# Tuning an antibody Fv against the protein subunit of ribonuclease P

The target, ribonuclease P protein component from Syntrophothermus: MLKSDQRLRKRKDFEKVYSKGKKVFGRYLILYVGENAAGKNRYGIVASKKVGKAVIRNKSRRRVREVARTLDSKLRQGYDVIVIVKPLCREADFASVKSDYERLLKRSKLLK

The starting antibody Fv, with each chain numbered sequentially: VH: EVKLVESGGGLVKPGGSLKLSCAASGFTFSDYGMSWVRQTPEKRLEWVATIQASGSNIYSLDSVKGRFTFFRDNARNTLYLQMSSLRSEDTAMYFCSRSSFFSDEGYWGQGTLVTVSS VL: DVLMTQTPLSLPVGLGDQASISCRSSQSLNEYFGIDFLEWYLQKPGQSPKLLIYKGSSRASGVPDRFSGSGSGTDFTLKISRVEAEDLGVYYCFQIFGERDTFGGGTKLEIK

Predicted complex (target, then binder):
């Protein structure tokens, strides 16, 4: 479970992350990555309305949050990470989402 | 003062090759993603590629994949575009730009002209 | 890919007139964060494109207040309240929402 202080919440913090243009596209997910001054990673999980109604969006977000939790200890720290859930993700199993996320983390140079 | 200067354009025959350079100064080059944008003779703008700050992640038009190679030398503050198998439709003014989405910190060079003609 | 449709292609105006340029996207540009991933550029004759508007409505530094951006989602408008001779050139909308960034076809602003 991601801790409360590992959650990205403020609109200004989201804008800071995506304004630097570091975006990486996967089959199920999109990552935006930006440096922060907090010394630890913070995560924002966003699902578009195209993923589905609220129940489906929340289920998809929870799955992605769990994937992110499993890999946090393997990452460099000091980054704000926005993970966008693409519509296709609702049909993916946990292992496929995790594999996609790992590929994106490698591309973003976040893996230790 | 942020400055981006493209070079390496010229006249080349179809099937030929050309290497473009973009020299950057006035900012910490290694902190920014960089893009190539081209403008056709009809004045249409077309995003060509973006390369992230580290040089490891590149997005490009499908039509240039396999023909254009994008890389950067952060030690020399220089962005590169190696073009091969050039076609007439690649004729354009090629701009480099500093990627700074959603802010007024984006900058463009003056462009370098590539003409592909027999 | 996100298709950007700009109208009109050519816009003749008198000095001091209001000008209005439309840009429509094939997908909503504000789906993830409530932020419009849209910019407006002006390319004056013999110059490189320069940023006028970002996030759909925010003026870039040094841009006169006679320029305003409005709209959201899929429909965007750039207005010039009183056209001056220095406003000549080609105007482009530009989306950075999709995997590949795309420009509108351009609108040539002509005096008289």
């Amino acid at each position: 479970m991601l801790k409360s202080d590992q959650r990205l919440r403020k609109r200004k913090d989201f804008e800071k992350v995506y304004s630097k243009g570091k975006k990486v596209f996967g089959r199920y997910l999109i990552l935006y990555v930006g440096e922060n001054a907090a010394g630890k990673n913070r995560y924002g999980i966003v699902a578009s309305k195209k993923v589905g109604k609220a129940v489906i969006r929340n289920k998809s977000r929870r799955r992605v949050r769990e994937v992110a939790r499993t890999l946090d200890s393997k990452l460099r720290q000091g980054y704000d990470v926005i993970v966008i859930v693409k519509p296709l993700c609702r049909e993916a199993d946990f292992a496929s989402v995790k594999s996609d996320y790992e590929r994106l983390l490698k591309r973003s140079k976040l893996l230790k | 003062e942020v400055k981006l200067v493209e070079s390496g354009g010229g006249l080349v025959k179809p099937g030929g090759s050309l290497k473009l350079s973009c020299a950057a100064s006035g900012f910490t080059f290694s902190d920014y993603g960089m893009s190539w944008v081209r403008q056709t003779p009809e004045k249409r703008l077309e995003w060509v590629a973006t390369i992230q700050a580290s040089g490891s992640n590149i997005y490009s038009l499908d039509s240039v994949k396999g023909r254009f190679t994008f890389f950067r030398d952060n030690a020399r503050n220089t962005l590169y575009l190696q073009m091969s198998s050039l076609r007439s439709e690649d004729t354009a003014m090629y701009f480099c730009s500093r990627s700074s989405f959603f802010s007024d910190e984006g900058y463009w060079g003056q462009g370098t002209l590539v003409t592909v003609s027999s | 890919d996100v298709l950007m449709t700009q109208t009109p292609l050519s816009l003749p105006v008198g000095l001091g007139d209001q000008a209005s340029i439309s840009c429509r996207s094939s997908q909503s540009l504000n789906e993830y964060f409530g932020i419009d991933f849209l910019e407006w550029y002006l390319q004056k004759p013999g110059q490189s494109p320069k940023l006028l508007i970002y996030k759909g409505s925010s003026r870039a530094s040094g841009v006169p207040d006679r320029f305003s951006g409005s709209g959201s989602g899929t429909d965007f408008t750039l207005k010039i309240s009183r056209v001056e001779a220095e406003d000549l050139g080609v105007y482009y909308c530009f989306q950075i929402f999709g995997e590949r960034d795309t420009f509108g076809g351009g609108t040539k602003l002509e005096i008289k």

The site spanned a helix carrying target F14, Y18 and S19, a strand running from K22 to F25, and a hydrophobic patch around I82 and I84, all fringed with basic residues. Light CDR-L1 covered the patch, while heavy CDR-H2 and light CDR-L3 met the strand. Every structure and outcome here was computed, and none was verified by experiment. Each variant was compared with the incumbent, the best design up to that point.

## Heavy G33A and light Y32G

Heavy G33 had no consistent contact, while light Y32 rested against target S48 and I84. The pair was a large predicted regression from the incumbent.

The model could not place this variant reliably. Glycine removes the ring and loosens the backbone, which may have unsettled CDR-L1, though the alanine could also have contributed.

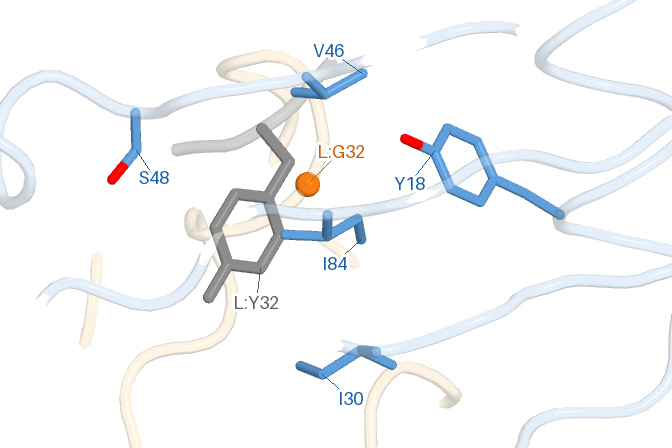
Light Y32G near target I30, S48 and I84, with the old side chain gray, the new one orange and target residues blue. Only one of the repeated predictions is pictured each time, with dashes for its possible hydrogen bonds; some don't hold up in repeat predictions, and the text doesn't count them.

## Heavy Y59R and light E99Q

Heavy Y59 lay against target K23 and F25 and hydrogen-bonded to their backbone; light E99 also touched F25. Per the model, these swaps probably impaired recognition severely.

No dependable pose emerged. Both made the binder more positive, plausibly a poor match for so basic a surface.

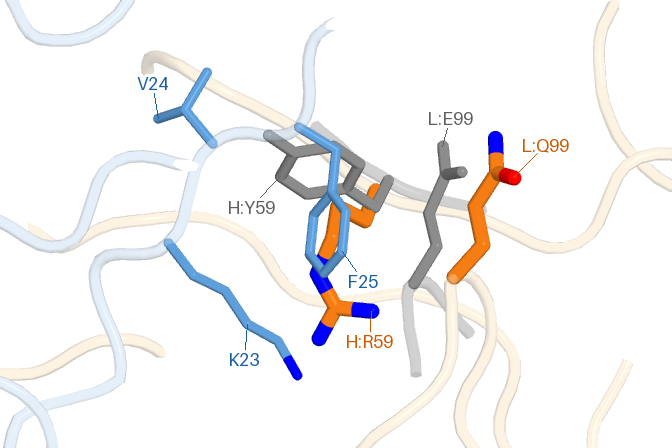
Heavy Y59R and light E99Q, overlaid on the earlier pose beside target K23, V24 and F25.

## Light E31Q and K55Y

Light E31 hydrogen-bonded to target S48, and light K55 formed a salt bridge with target E15. By the model's reckoning, the variant was about as good a binder as the incumbent, which stayed.

Light Q31 only grazed S48 and K50, while light Y55 hydrogen-bonded to E15. The pose shifted: heavy Y59 lost its backbone bonds, and heavy Q52 left K22 for target V33 and E35. Gains and losses apparently cancelled.

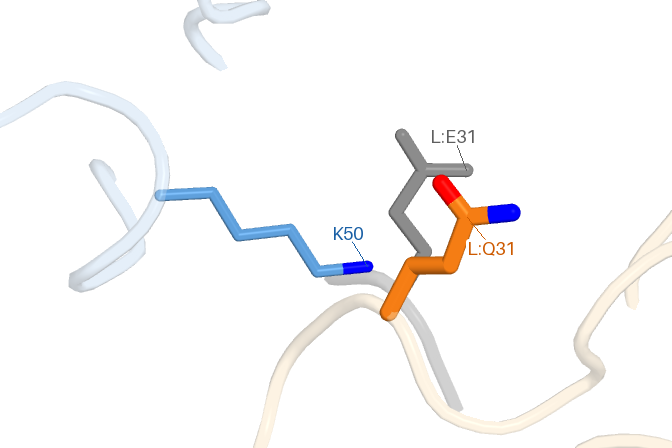
Light E31Q near target K50, with the old binder overlaid on the new pose.

## Light E31L and I35W

Light E31 held target S48, and light I35 leaned on target Y18. The computed consequence was weakened binding.

The variant's placement was uncertain. Leucine cannot make the glutamate's hydrogen bond, and tryptophan may have crowded Y18.

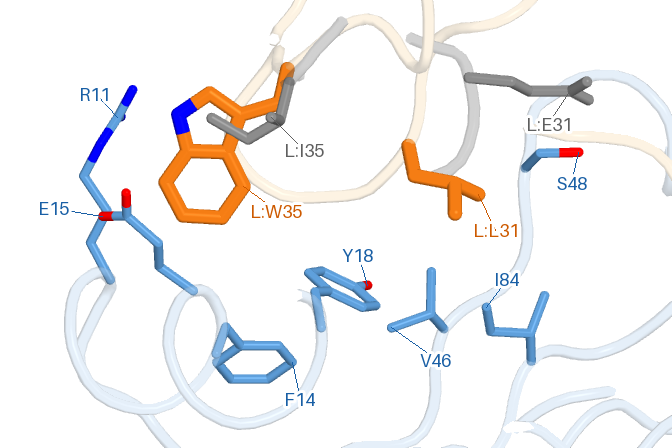
Light I35W and E31L among target F14, Y18, S48 and I84.

## Heavy F101Y and light E31L

Heavy F101, in CDR-H3, touched target G21 and shared a backbone hydrogen bond with S19; light E31 was the partner of S48. Following these swaps, the target was expected to be bound less well.

Again there was no trustworthy geometry. The shared E31L was a suspect in both losses, but it was never tested alone.

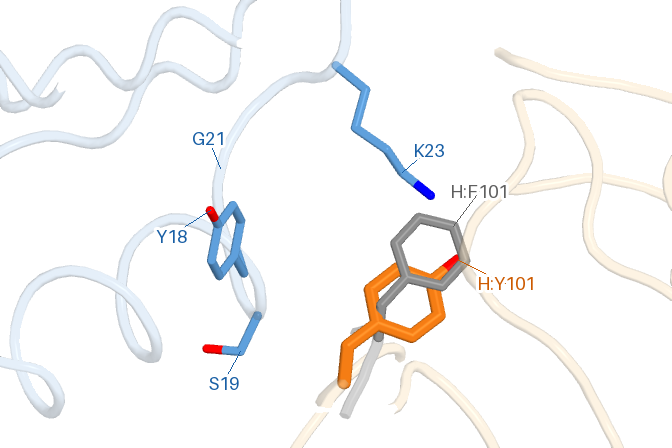
Heavy F101Y beside target Y18, S19, G21 and K23.

## Heavy Y59R and light Y32L

These swaps replaced the tyrosines lying against target K23 and F25 (heavy) and S48 and I84 (light). The prediction was a steep step down from the incumbent.

The model settled on no clear arrangement. Arginine may have been repelled near K23, and leucine may have been a poor substitute for a flat ring.

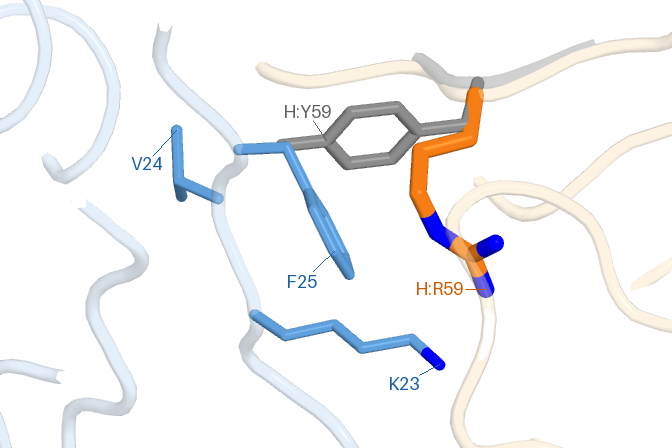
Heavy Y59R, overlaid on the earlier pose near target K23, V24 and F25.

## Light E31Q and F97M

Light E31 bonded to target S48, whereas light F97 merely brushed F25. According to the model, recognition probably suffered badly.

No reliable complex resulted. E31Q had been tolerated alongside K55Y, so suspicion fell on F97M, perhaps through the shape of CDR-L3, although K55Y might have masked a cost earlier.

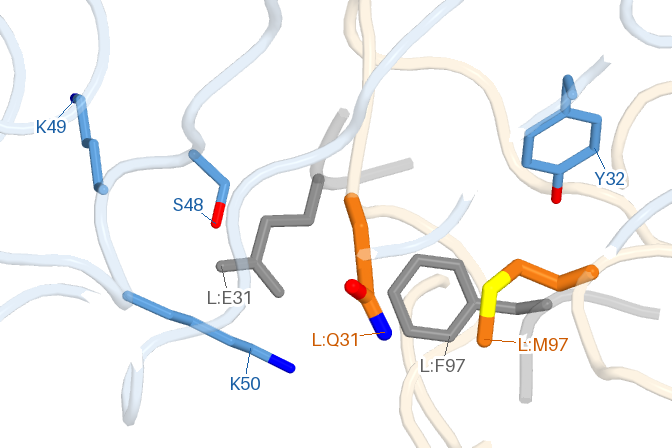
Light E31Q and F97M, shown with target Y32, S48, K49 and K50.

## Light E31G and F33W

Light F33 nestled among target F14, Y18, V46, I82 and I84, with light E31 nearby on S48. As modelled, the variant was a far weaker binder.

Its pose remained undetermined. Tryptophan may have overfilled the hydrophobic hollow, while glycine gave up a hydrogen bond.

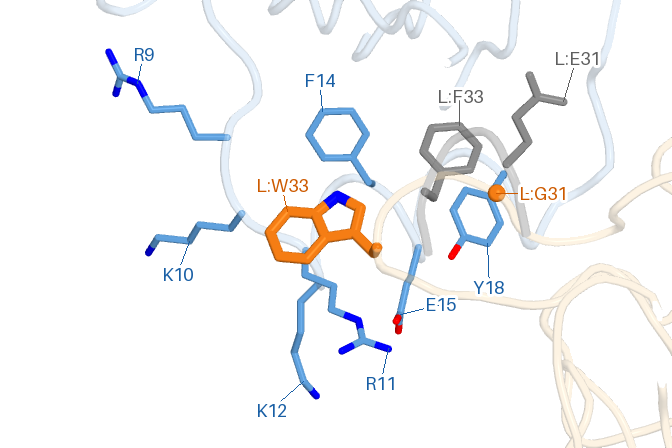
Light F33W and E31G, overlaid on the earlier pose near target R11, F14, E15 and Y18.

## Heavy S54D and F101L

Heavy S54 scarcely reached target K109; heavy F101 met G21 and the backbone of S19. The predicted consequence was greatly strengthened binding, and this variant became the incumbent.

Heavy D54 formed a salt bridge with target K22, while heavy L101 kept the backbone bond and settled against S19. Light E31 gained a salt bridge to target K50, and light F33 traded target V46 for target Y32. Better charge pairing and an easier fit against the helix probably helped, but neither swap was isolated.

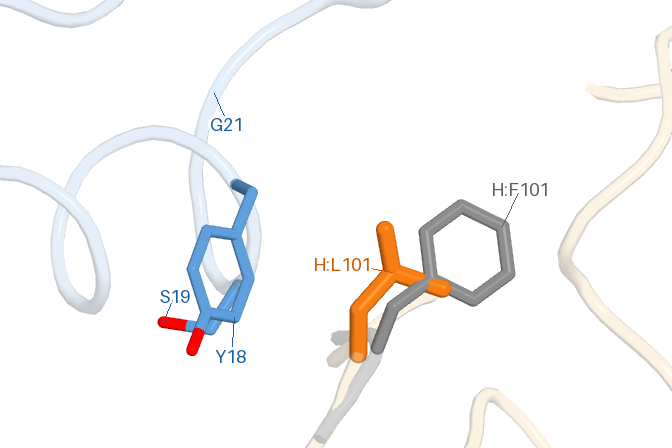
Heavy F101L beside target Y18, S19 and G21.

## Light F33L and G98L

Light F33 now contacted target Y18, Y32, I82 and I84, and the backbone of light G98 bonded to target K23. After these swaps, the target was expected to be held far less well.

The model could not position the variant with confidence. Leucine may have underfilled the hollow, and a side chain at light 98 may have distorted the loop facing K23.

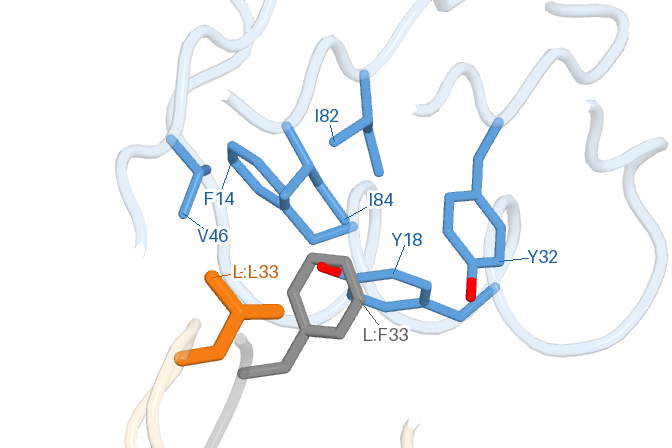
Light F33L among target F14, Y18, Y32, V46, I82 and I84.

## Heavy N57D and L101Y

Heavy N57 skimmed target K23, V24 and R107, and heavy L101 held S19. This pair was a predicted regression from the incumbent.

Heavy D57 did form a salt bridge with R107, but heavy Y101 lost the S19 backbone bond and made only glancing contacts. CDR-L1 rearranged, with light F33 reaching target R11 and F14 and light E31 losing K50. Tyrosine at heavy 101 had now featured in two losses, suggesting that it fitted poorly against the helix.

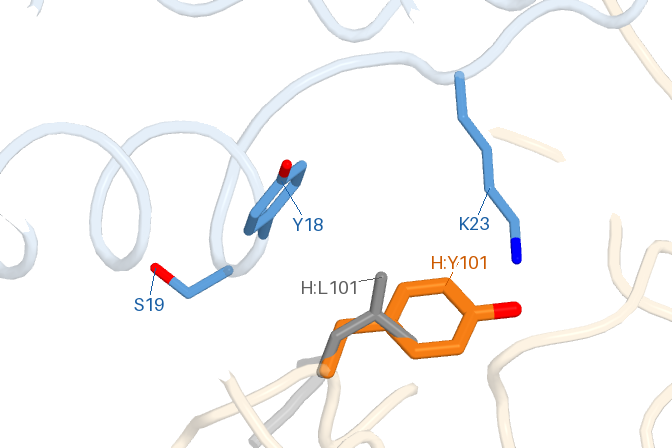
Heavy L101Y near target Y18, S19 and K23.

## Heavy Y59N and F102V

Heavy Y59 now touched target V24 and R107 and bonded to the F25 backbone; heavy F102 lay on Y18 and S19. Per the model, the swaps probably enhanced recognition, and the variant took over as incumbent.

Heavy N59 made no lasting contact, heavy V102 kept both partners, and heavy E105 gained a salt bridge with target K20. Smaller side chains may have let CDR-H3 seat better. The tyrosine at heavy 59 was evidently dispensable here, so any harm from Y59R more likely came from the arginine itself.

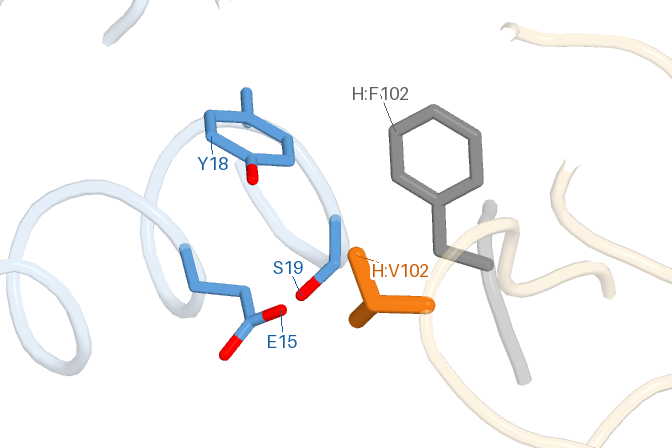
Heavy F102V beside target E15, Y18 and S19.

## Light I35L and E99Q

Light I35 touched target Y18, and light E99 touched F25. By the model's estimate, the variant was a much weaker binder.

Both new residues kept those partners, so the contacts did not explain the drop. E99Q had appeared in two large losses, hinting that its lost charge mattered.

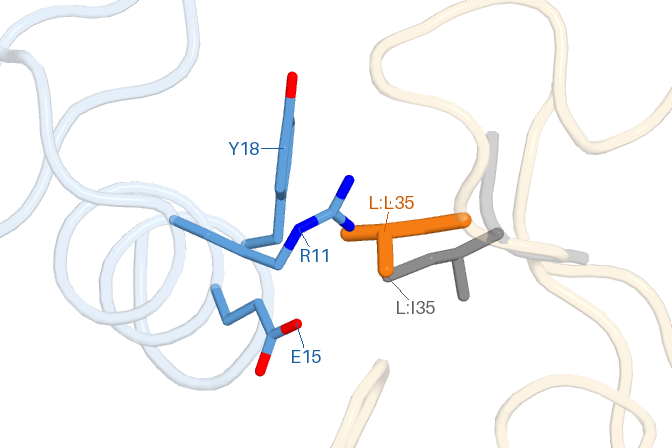
Light I35L near target R11, E15 and Y18.

## Light Y32F and I96D

Light Y32 covered target I30, S48 and I84, and the backbone of light I96 bonded to target K23. The computed consequence was sharply weakened binding.

No convincing pose was found. Aspartate may have disrupted CDR-L3 by replacing a hydrophobic side chain, though the missing tyrosine hydroxyl could also have mattered.

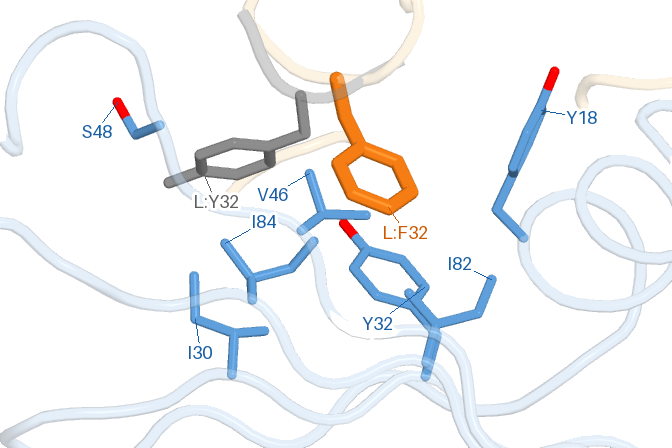
Light Y32F, overlaid on the earlier pose among target Y18, I30, S48 and I84.

## What the target wants

The best design carried heavy S54D, Y59N, F101L and F102V, with the light chain unchanged. It had a confidently modelled interface and was predicted to bind far better than the start.

Its sequence: VH: EVKLVESGGGLVKPGGSLKLSCAASGFTFSDYGMSWVRQTPEKRLEWVATIQADGSNINSLDSVKGRFTFFRDNARNTLYLQMSSLRSEDTAMYFCSRSSLVSDEGYWGQGTLVTVSS VL: DVLMTQTPLSLPVGLGDQASISCRSSQSLNEYFGIDFLEWYLQKPGQSPKLLIYKGSSRASGVPDRFSGSGSGTDFTLKISRVEAEDLGVYYCFQIFGERDTFGGGTKLEIK

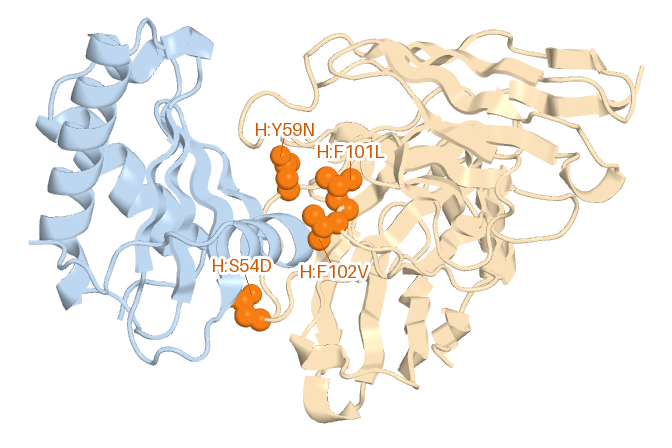
The final complex, with the target pale blue, the binder pale orange and the changed side chains as orange spheres.

The predictions favor a hydrophobic center ringed by acids. Light Y32 and F33 supplied rings for the patch around target I84, while light I35 and F37 covered target Y18. Heavy D54 and E105 paired with target K22 and K20, and light E31 and D101 with K50 and K23. Target K23 also bonded to the backbone of light I96 and G98. Against the helix, the predictions favor aliphatic side chains at heavy 101 and 102, and at heavy 59 a small neutral residue sufficed.

They argue against arginine at heavy 59, tyrosine at heavy 101, neutralizing light E99, resizing light Y32 or F33, and disturbing light 96 to 98. An added salt bridge did not guarantee a gain, as the heavy N57D variant showed. Because all swaps came in pairs, each single-residue preference remains an inference.